# A nanobody against a DUF4829 domain-containing protein

Our target was a DUF4829 domain-containing protein from Micrococcales, or possibly one domain of it. The site was a largely nonpolar patch of strands and the loops beside them.

Target sequence: MLIIGLLAGCASRPSASITLPAAGADPRTVLSVYLQALKAGDCKTASRLATSTFSFGSGELCGHVKVWSYTEPGQPALPGNGEAIFSTNLSITGADASMNNGKNTWFYVLKQQADGQWRLVGGGSGP

Starting nanobody: QVQLQESGGGLVQAGGSLRLSCAASGHTSSIFNMGWFRQAPGKEREFVGAILWPFGITSYADSVKDRFTISRDNAKNTVYLEMNNLKPEDTAVYYCAALLDFDEGFTSPESYDYWGQGTQVTVSS

Folding the sequences together gives this model.
Amino acid sequence: MLIIGLLAGCASRPSASITLPAAGADPRTVLSVYLQALKAGDCKTASRLATSTFSFGSGELCGHVKVWSYTEPGQPALPGNGEAIFSTNLSITGADASMNNGKNTWFYVLKQQADGQWRLVGGGSGP
Amino acid sequence: QVQLQESGGGLVQAGGSLRLSCAASGHTSSIFNMGWFRQAPGKEREFVGAILWPFGITSYADSVKDRFTISRDNAKNTVYLEMNNLKPEDTAVYYCAALLDFDEGFTSPESYDYWGQGTQVTVSS
Repeated sequence: MLIIGLLAGCASRPSASITLPAAGADPRTVLSVYLQALKAGDCKTASRLATSTFSFGSGELCGHVKVWSYTEPGQPALPGNGEAIFSTNLSITGADASMNNGKNTWFYVLKQQADGQWRLVGGGSGP
Repeated sequence: QVQLQESGGGLVQAGGSLRLSCAASGHTSSIFNMGWFRQAPGKEREFVGAILWPFGITSYADSVKDRFTISRDNAKNTVYLEMNNLKPEDTAVYYCAALLDFDEGFTSPESYDYWGQGTQVTVSS
């Protein structure tokens, strides 16, 4: 009777991936996961949490600046049309002339889509 | 350091339309959102609607949704309230207000930093 002991070699762990929010996640949870992706430079995950209209010119920073840290989003303003607006602070580098390196207040807009999921649709530095 | 001046109020028959204006002056570049409130005799000042900075997002009280529209002309530092299909219940003094900082409580009068003097809207039956 041959006993074959298989030492399972440690497969190299894949890079930690950010878990997408569960179906029906509230907009704060969606934004929190997006901010994790943004800090990690994981722009594939970031884009899955946003609509196609969310681009660099409309508040998307992933792939355009390095985000070193962020504040967790607080309570949103709720305009009542399936929209949620959050204020956060980002520490960034690699900014262009329209932004400063360092701490920046950044606003994010999420909108509930027809499938019931919240997605980022816009944002920016404010007035 | 922000001054607000409403105009465009008046007397109108039920079903009619009015356009109110709120001209802002002073340190207007710091305004995060502009709100419209109204106060009927013997009642508390109530939220009508607001236009918030990012992308000009608008919010309306349920009683005026689909009848009132808020817009902004940045070149004139002016916010408009277009009121259509007016009802006698819309009779009130209408106020514009400015909120300088982000505040999730933008429907509460207590959140607003600057106020206009108001303009009377009277809707006759």

Residues are numbered sequentially along each chain, without antibody conventions. Every structure and binding effect described here was computed rather than measured.

The target's strands presented Glu83, Ile85, Ser87, Phe107, Val109 and Gly123. Beside them lay a loop running from Gln75 to Asn81 and the end of the chain, Gly126 and Pro127. The nanobody met this surface with its three binding loops, CDR1, CDR2 and CDR3. Each step altered the best design so far, which I will call the parent, and was judged against it.

## CDR2 and CDR3 over the strands and adjoining loop

Step 1 was Leu52→Ile + Phe102→Tyr + Asp103→Met, and according to the structural model it greatly decreased binding. In the parent, Leu52 touched target Ile85, Asp103 had no steady partner, and Phe102 lay across target Ala77, Ile85, Phe86, Ser87 and Phe107. The variant could not be placed reliably. A hydroxyl at 102 may have been costly to bury against that greasy surface, but the changes were not tested separately.

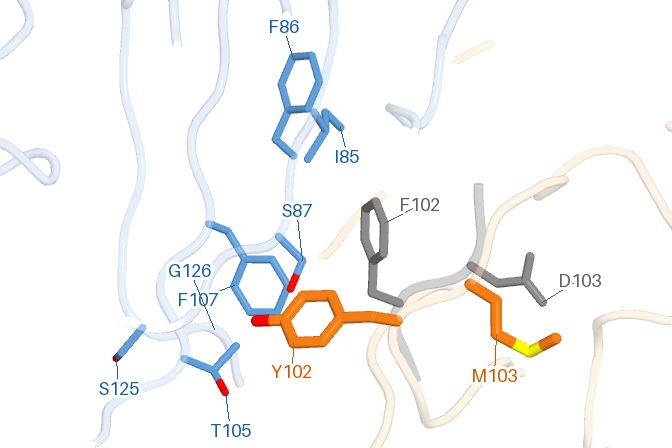
Phe102→Tyr and Asp103→Met overlaid on the parent's pose near target Ile85, Ser87 and Phe107, with old side chains gray, new ones orange and target residues blue. Each close-up shows one of several predicted models, with close polar atoms joined by dashes; the discussion ignores those that don't recur across predictions.

Step 2, Ser29→Phe + Ser59→Phe, left the binder's predicted hold much looser than the parent's. Ser29 had only grazed target Pro127, whereas Ser59 had rested on target Pro79 and hydrogen-bonded to its backbone. No trustworthy pose emerged. A phenylalanine side chain cannot make that bond and needs far more room, so position 59 was a plausible culprit, though position 29 may have contributed.

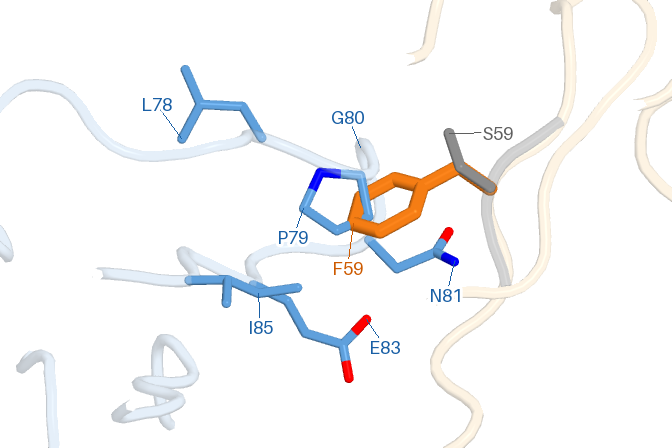
Ser59→Phe overlaid on the parent's pose beside target Pro79, Gly80 and Asn81.

In step 3, predicted binding strength for the Ser30→Arg + Glu104→Ser variant seemed higher than for the parent. Neither residue at binder position 30 touched the target steadily. In CDR3, Glu104 had leaned on target Gln75 and Ala77, and serine kept only Gln75. Removing a charge from the interface edge may have outweighed the lost contact, although this step alone could not assign the credit. Both changes were carried forward.

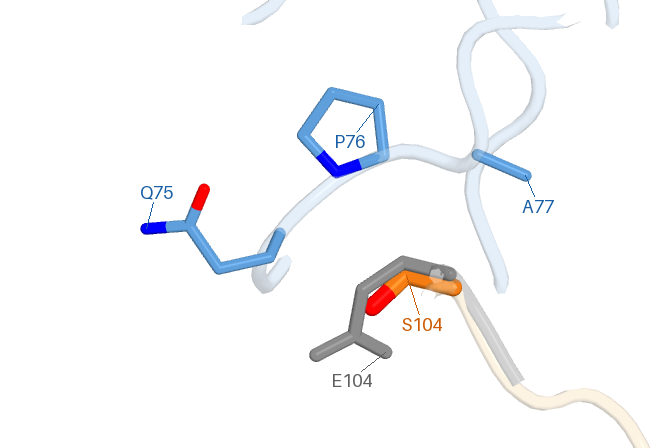
Glu104→Ser beside target Gln75, Pro76 and Ala77.

In step 4, the computed effect of Pro54→Asp + Phe55→Lys + Phe102→Ser on binding was strongly negative. The binder's Pro54 and Phe55 had both covered target Val109, with Phe55 also reaching target Gly122 and Gly123, while Phe102 covered target Ala77, Ile85, Ser87 and Phe107. With charged or small polar groups in their places, the model found no convincing arrangement, probably because so much nonpolar packing disappeared at once.

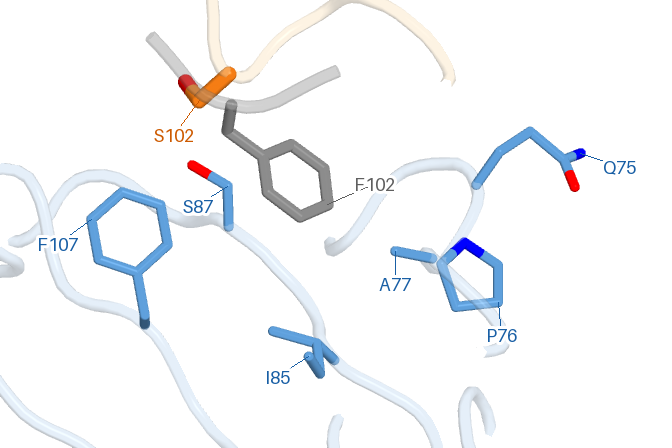
Phe102→Ser overlaid on the parent's pose near target Ala77, Ile85, Ser87 and Phe107.

The bottom line on step 5, Ser29→Ala + Met34→Val + Leu52→Phe, was improved predicted binding. In CDR1, residue 29 still only brushed target Pro127, and residue 34 had no steady contact before or after. In CDR2, Leu52 had reached only target Ile85, but phenylalanine added target Ala77 and Pro79. Nearby, binder Pro54 gained target Gly126, and binder Phe55 gained target Ile85 and Phe107. The larger ring plausibly filled space between strand and loop, though the CDR1 changes could have helped indirectly. All three passed into the new parent.

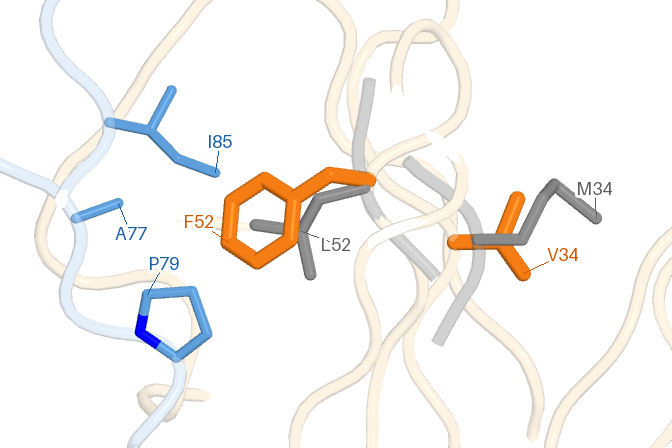
Leu52→Phe and Met34→Val, shown with target Ala77, Pro79 and Ile85.

## Around target Phe107 and the end of the chain

For step 6, Ile31→Met + Phe55→Thr + Ser59→Lys, the model expected binding to fall steeply. Ile31 had merely skimmed target Pro127, but Phe55 had spanned target Ile85, Phe107, Val109 and Gly123, and Ser59 had bonded to the backbone of target Pro79. The variant had no dependable pose. Threonine was probably too small to replace the ring, and lysine too long to mimic serine, but the blame could not be divided.

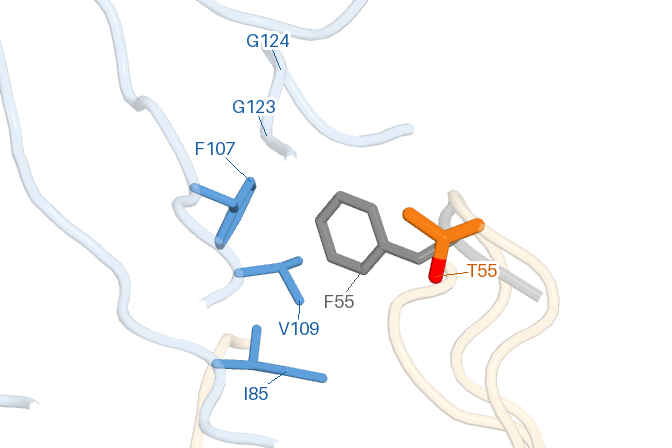
Phe55→Thr overlaid on the parent's pose near target Ile85, Phe107, Val109 and Gly123.

Step 7 brought Ile31→His + Phe32→Tyr, which according to the model sharply decreased binding. In the parent's CDR1, Phe32 sat against target Phe107, and Ile31 lay at the fringe near target Pro127. Both replacements added polar groups, which may have suited this nonpolar corner poorly or reshaped the loop. Without a credible pose, we could not tell.

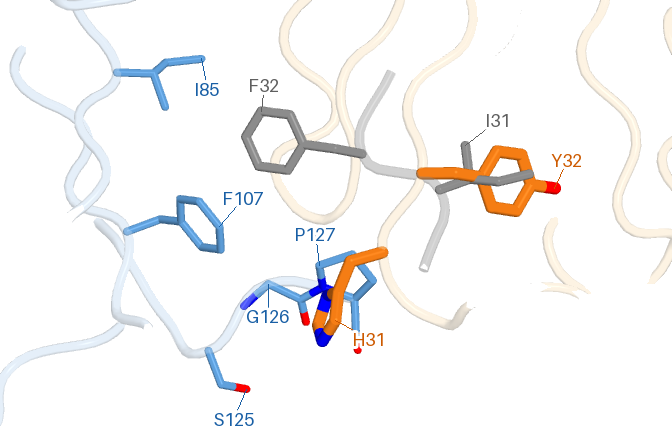
Phe32→Tyr and Ile31→His overlaid on the parent's pose near target Phe107, Gly126 and Pro127.

## Around target Pro79

Step 8, Phe106→Tyr alone, left the modelled grip on the target far looser than the parent's. This CDR3 phenylalanine had packed against target Ala77 and Leu78. Tyrosine kept Ala77 but exchanged the Leu78 packing for a hydrogen bond to that residue's backbone, and binder Pro54 lost target Gly126. Notice that a new hydrogen bond was no guarantee of a gain. Both partners must give up water to form one, and here it apparently failed to repay that cost and the lost packing.

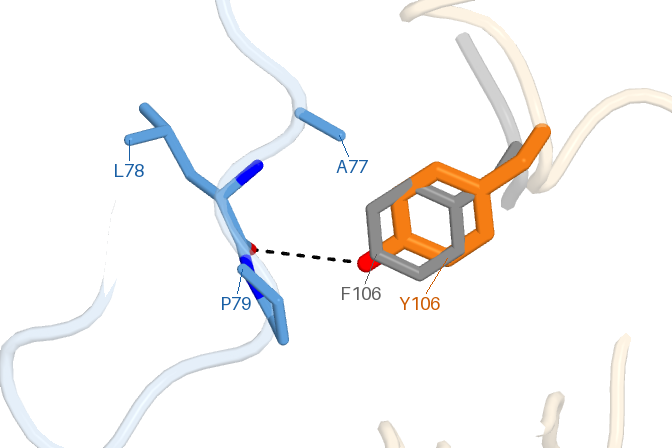
Phe106→Tyr beside target Ala77, Leu78 and Pro79.

In step 9, computed binding for the Ile57→Val variant seemed stronger than for the parent. This CDR2 isoleucine had touched target Pro79, Glu83, Ile85 and Val109. Valine, one carbon smaller, kept all but Val109, and binder Phe102 lost a contact with target Pro76. Lost contacts hardly explain a gain, but perhaps the smaller side chain let its neighbours settle more comfortably. Val57 was carried forward.

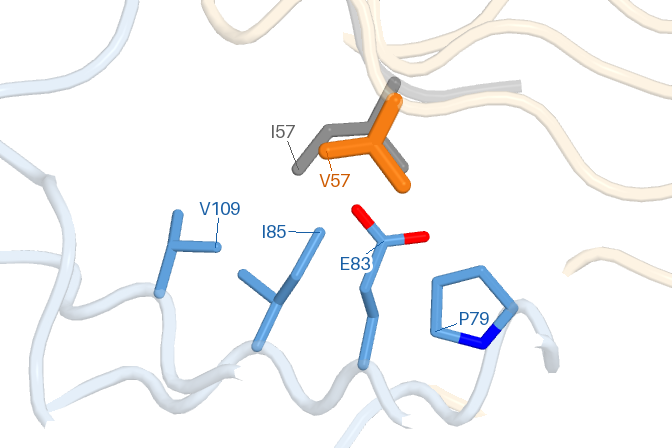
Ile57→Val among target Pro79, Glu83, Ile85 and Val109.

In step 10, the predicted effect of Arg30→Ser + Phe52→Leu + Phe106→Leu was heavily negative. Arg30 had only brushed target Pro127, but Phe52 had covered target Ala77, Pro79 and Ile85, and Phe106 target Ala77, Leu78 and Pro79. The model could no longer position the binder with confidence. Ser30 and Leu52 had been compatible with a pose in the starting design, so suspicion fell on Leu106, or on shrinking both rings over the same target loop.

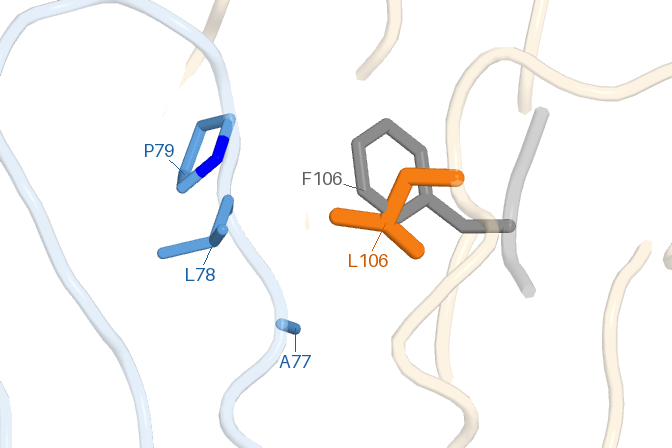
Phe106→Leu beside target Ala77, Leu78 and Pro79.

## CDR1 and the edges of the site

The bottom line on step 11, Ile31→Lys, was much poorer predicted binding. Ile31 had made only glancing contact with target Pro127, yet the lysine variant yielded no reliable pose. The contacts did not explain so large a loss. The isoleucine may have helped to shape CDR1 in a way that a flexible, charged side chain could not.

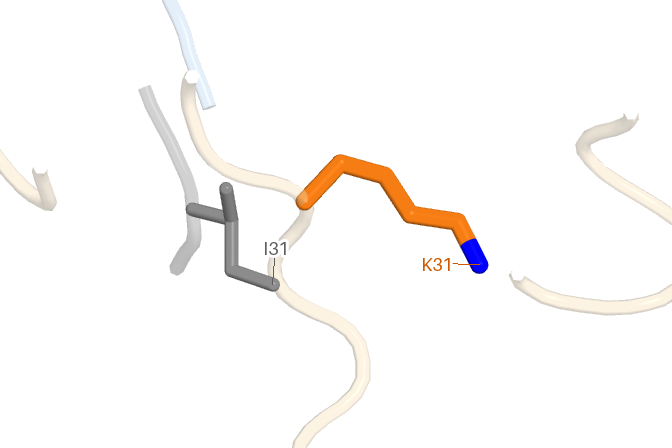
Ile31→Lys overlaid on the parent's pose, with no target residue near enough to be drawn.

For step 12, Ser104→Glu, the model expected binding to drop a long way. Both side chains touched target Gln75, and binder Phe102 regained target Pro76, so the contacts revealed little. This reversal did, however, isolate one change from step 3, and it supported serine over glutamate. A possible reason was the cost of partly burying a carboxylate without a positive partner.

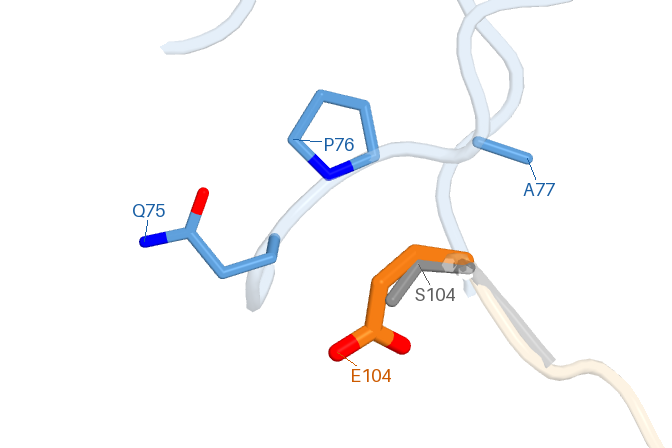
Ser104→Glu beside target Gln75, Pro76 and Ala77.

According to the structural model, Phe32→Val in step 13 greatly reduced binding. The binder's ring had rested on target Phe107 and Pro127, whereas valine scarcely reached Phe107 and lost Pro127. Since valine is also hydrophobic, this position seemed to need the reach or flat face of the ring.

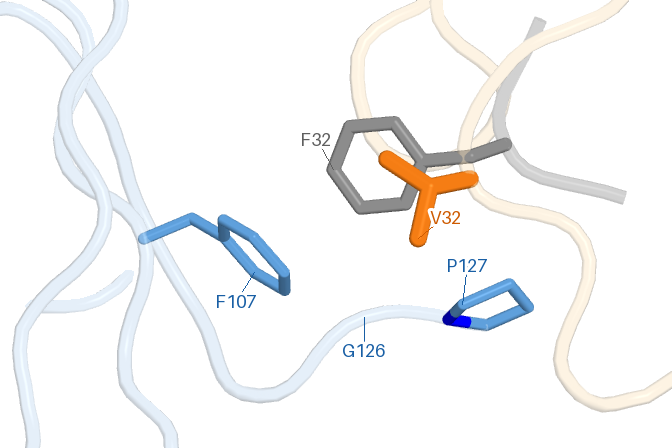
Phe32→Val near target Phe107, Gly126 and Pro127.

## CDR2 over target Ile85

Step 14, Phe52→Trp + Phe106→Leu, left the predicted hold far weaker than the parent's. Both of the parent's rings had touched target Ala77 and Pro79, with Phe52 extending to target Ile85 and Phe106 to target Leu78. No believable complex emerged. Tryptophan may have overfilled the space, but Leu106 was also present in step 10, so we could not judge tryptophan by itself.

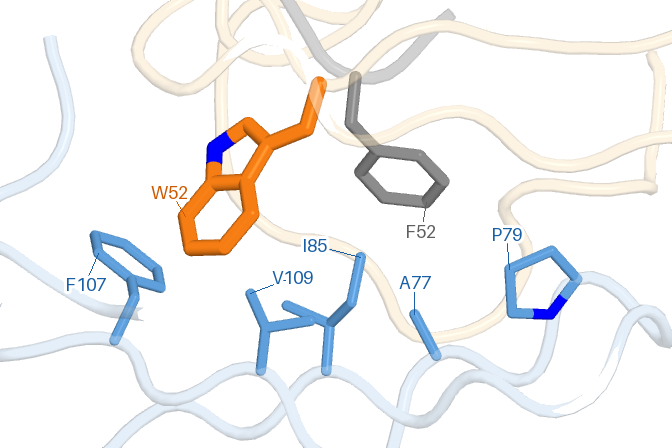
Phe52→Trp near target Ala77, Pro79 and Ile85.

In step 15, modelled binding strength for the Val57→Leu variant seemed lower than for the parent. Leucine kept target Glu83 and Ile85 and reached Val109, but let go of Pro79. Elsewhere, binder Phe32 lost target Pro127, Phe52 lost target Ala77, and Phe102 gained target Pro76. Both isoleucine and leucine thus reached target Val109 and fared worse than valine, suggesting that extra bulk here nudged the rest of the interface out of place.

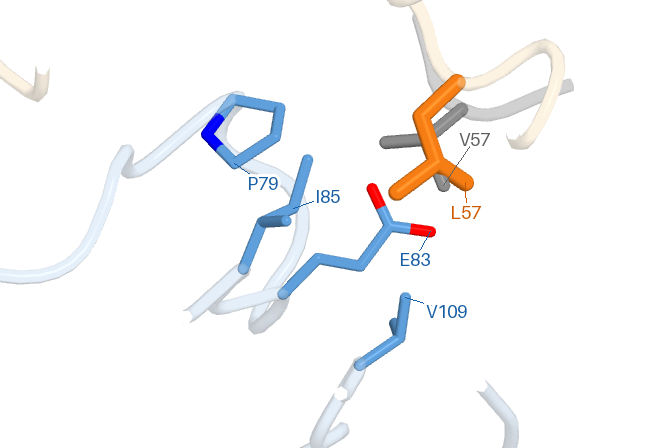
Val57→Leu among target Pro79, Glu83, Ile85 and Val109.

## The interface as a whole

The best design was the one from step 9, carrying Ser29→Ala + Ser30→Arg + Met34→Val + Leu52→Phe + Ile57→Val + Glu104→Ser. It was predicted to bind far better than the start, with moderate confidence in the modelled interface.

Final sequence: QVQLQESGGGLVQAGGSLRLSCAASGHTARIFNVGWFRQAPGKEREFVGAIFWPFGVTSYADSVKDRFTISRDNAKNTVYLEMNNLKPEDTAVYYCAALLDFDSGFTSPESYDYWGQGTQVTVSS

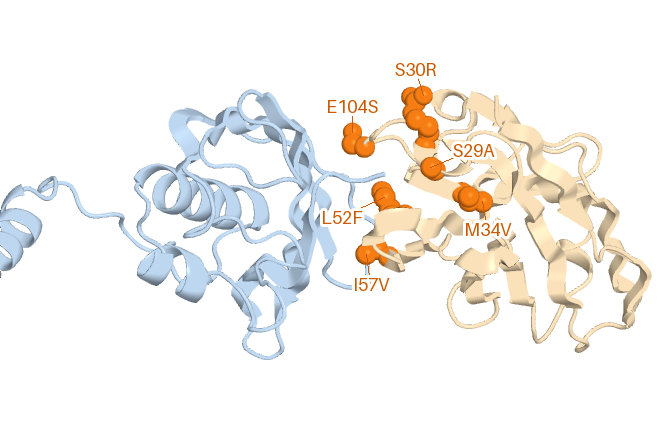
The final complex, with the target pale blue, the binder pale orange and side chains that differ from the start as orange spheres.

So what did this target want from a binder? The predictions favored a broad aromatic surface, with phenylalanines at binder positions 32, 52, 55, 102 and 106. Together these covered the target's Ile85, Phe107 and Val109, its loop from Ala77 to Pro79, and its terminal Pro127. Single changes supported the rings at 32 and 106, while the case for the others rested on contacts and combined changes.

Around those rings, the predictions favored compact residues, namely valine at 57 and serine at 104, and preferred isoleucine to lysine at 31. The best design also kept Pro54 against the target's chain end, with Ser59 bonded to the backbone of target Pro79 and framework Lys65 to target Asn81. The changes to avoid, as far as the predictions went, were shrinking the rings or adding hydroxyls to them, enlarging residue 57 or probably 59, and placing lysine at 31 or glutamate at 104.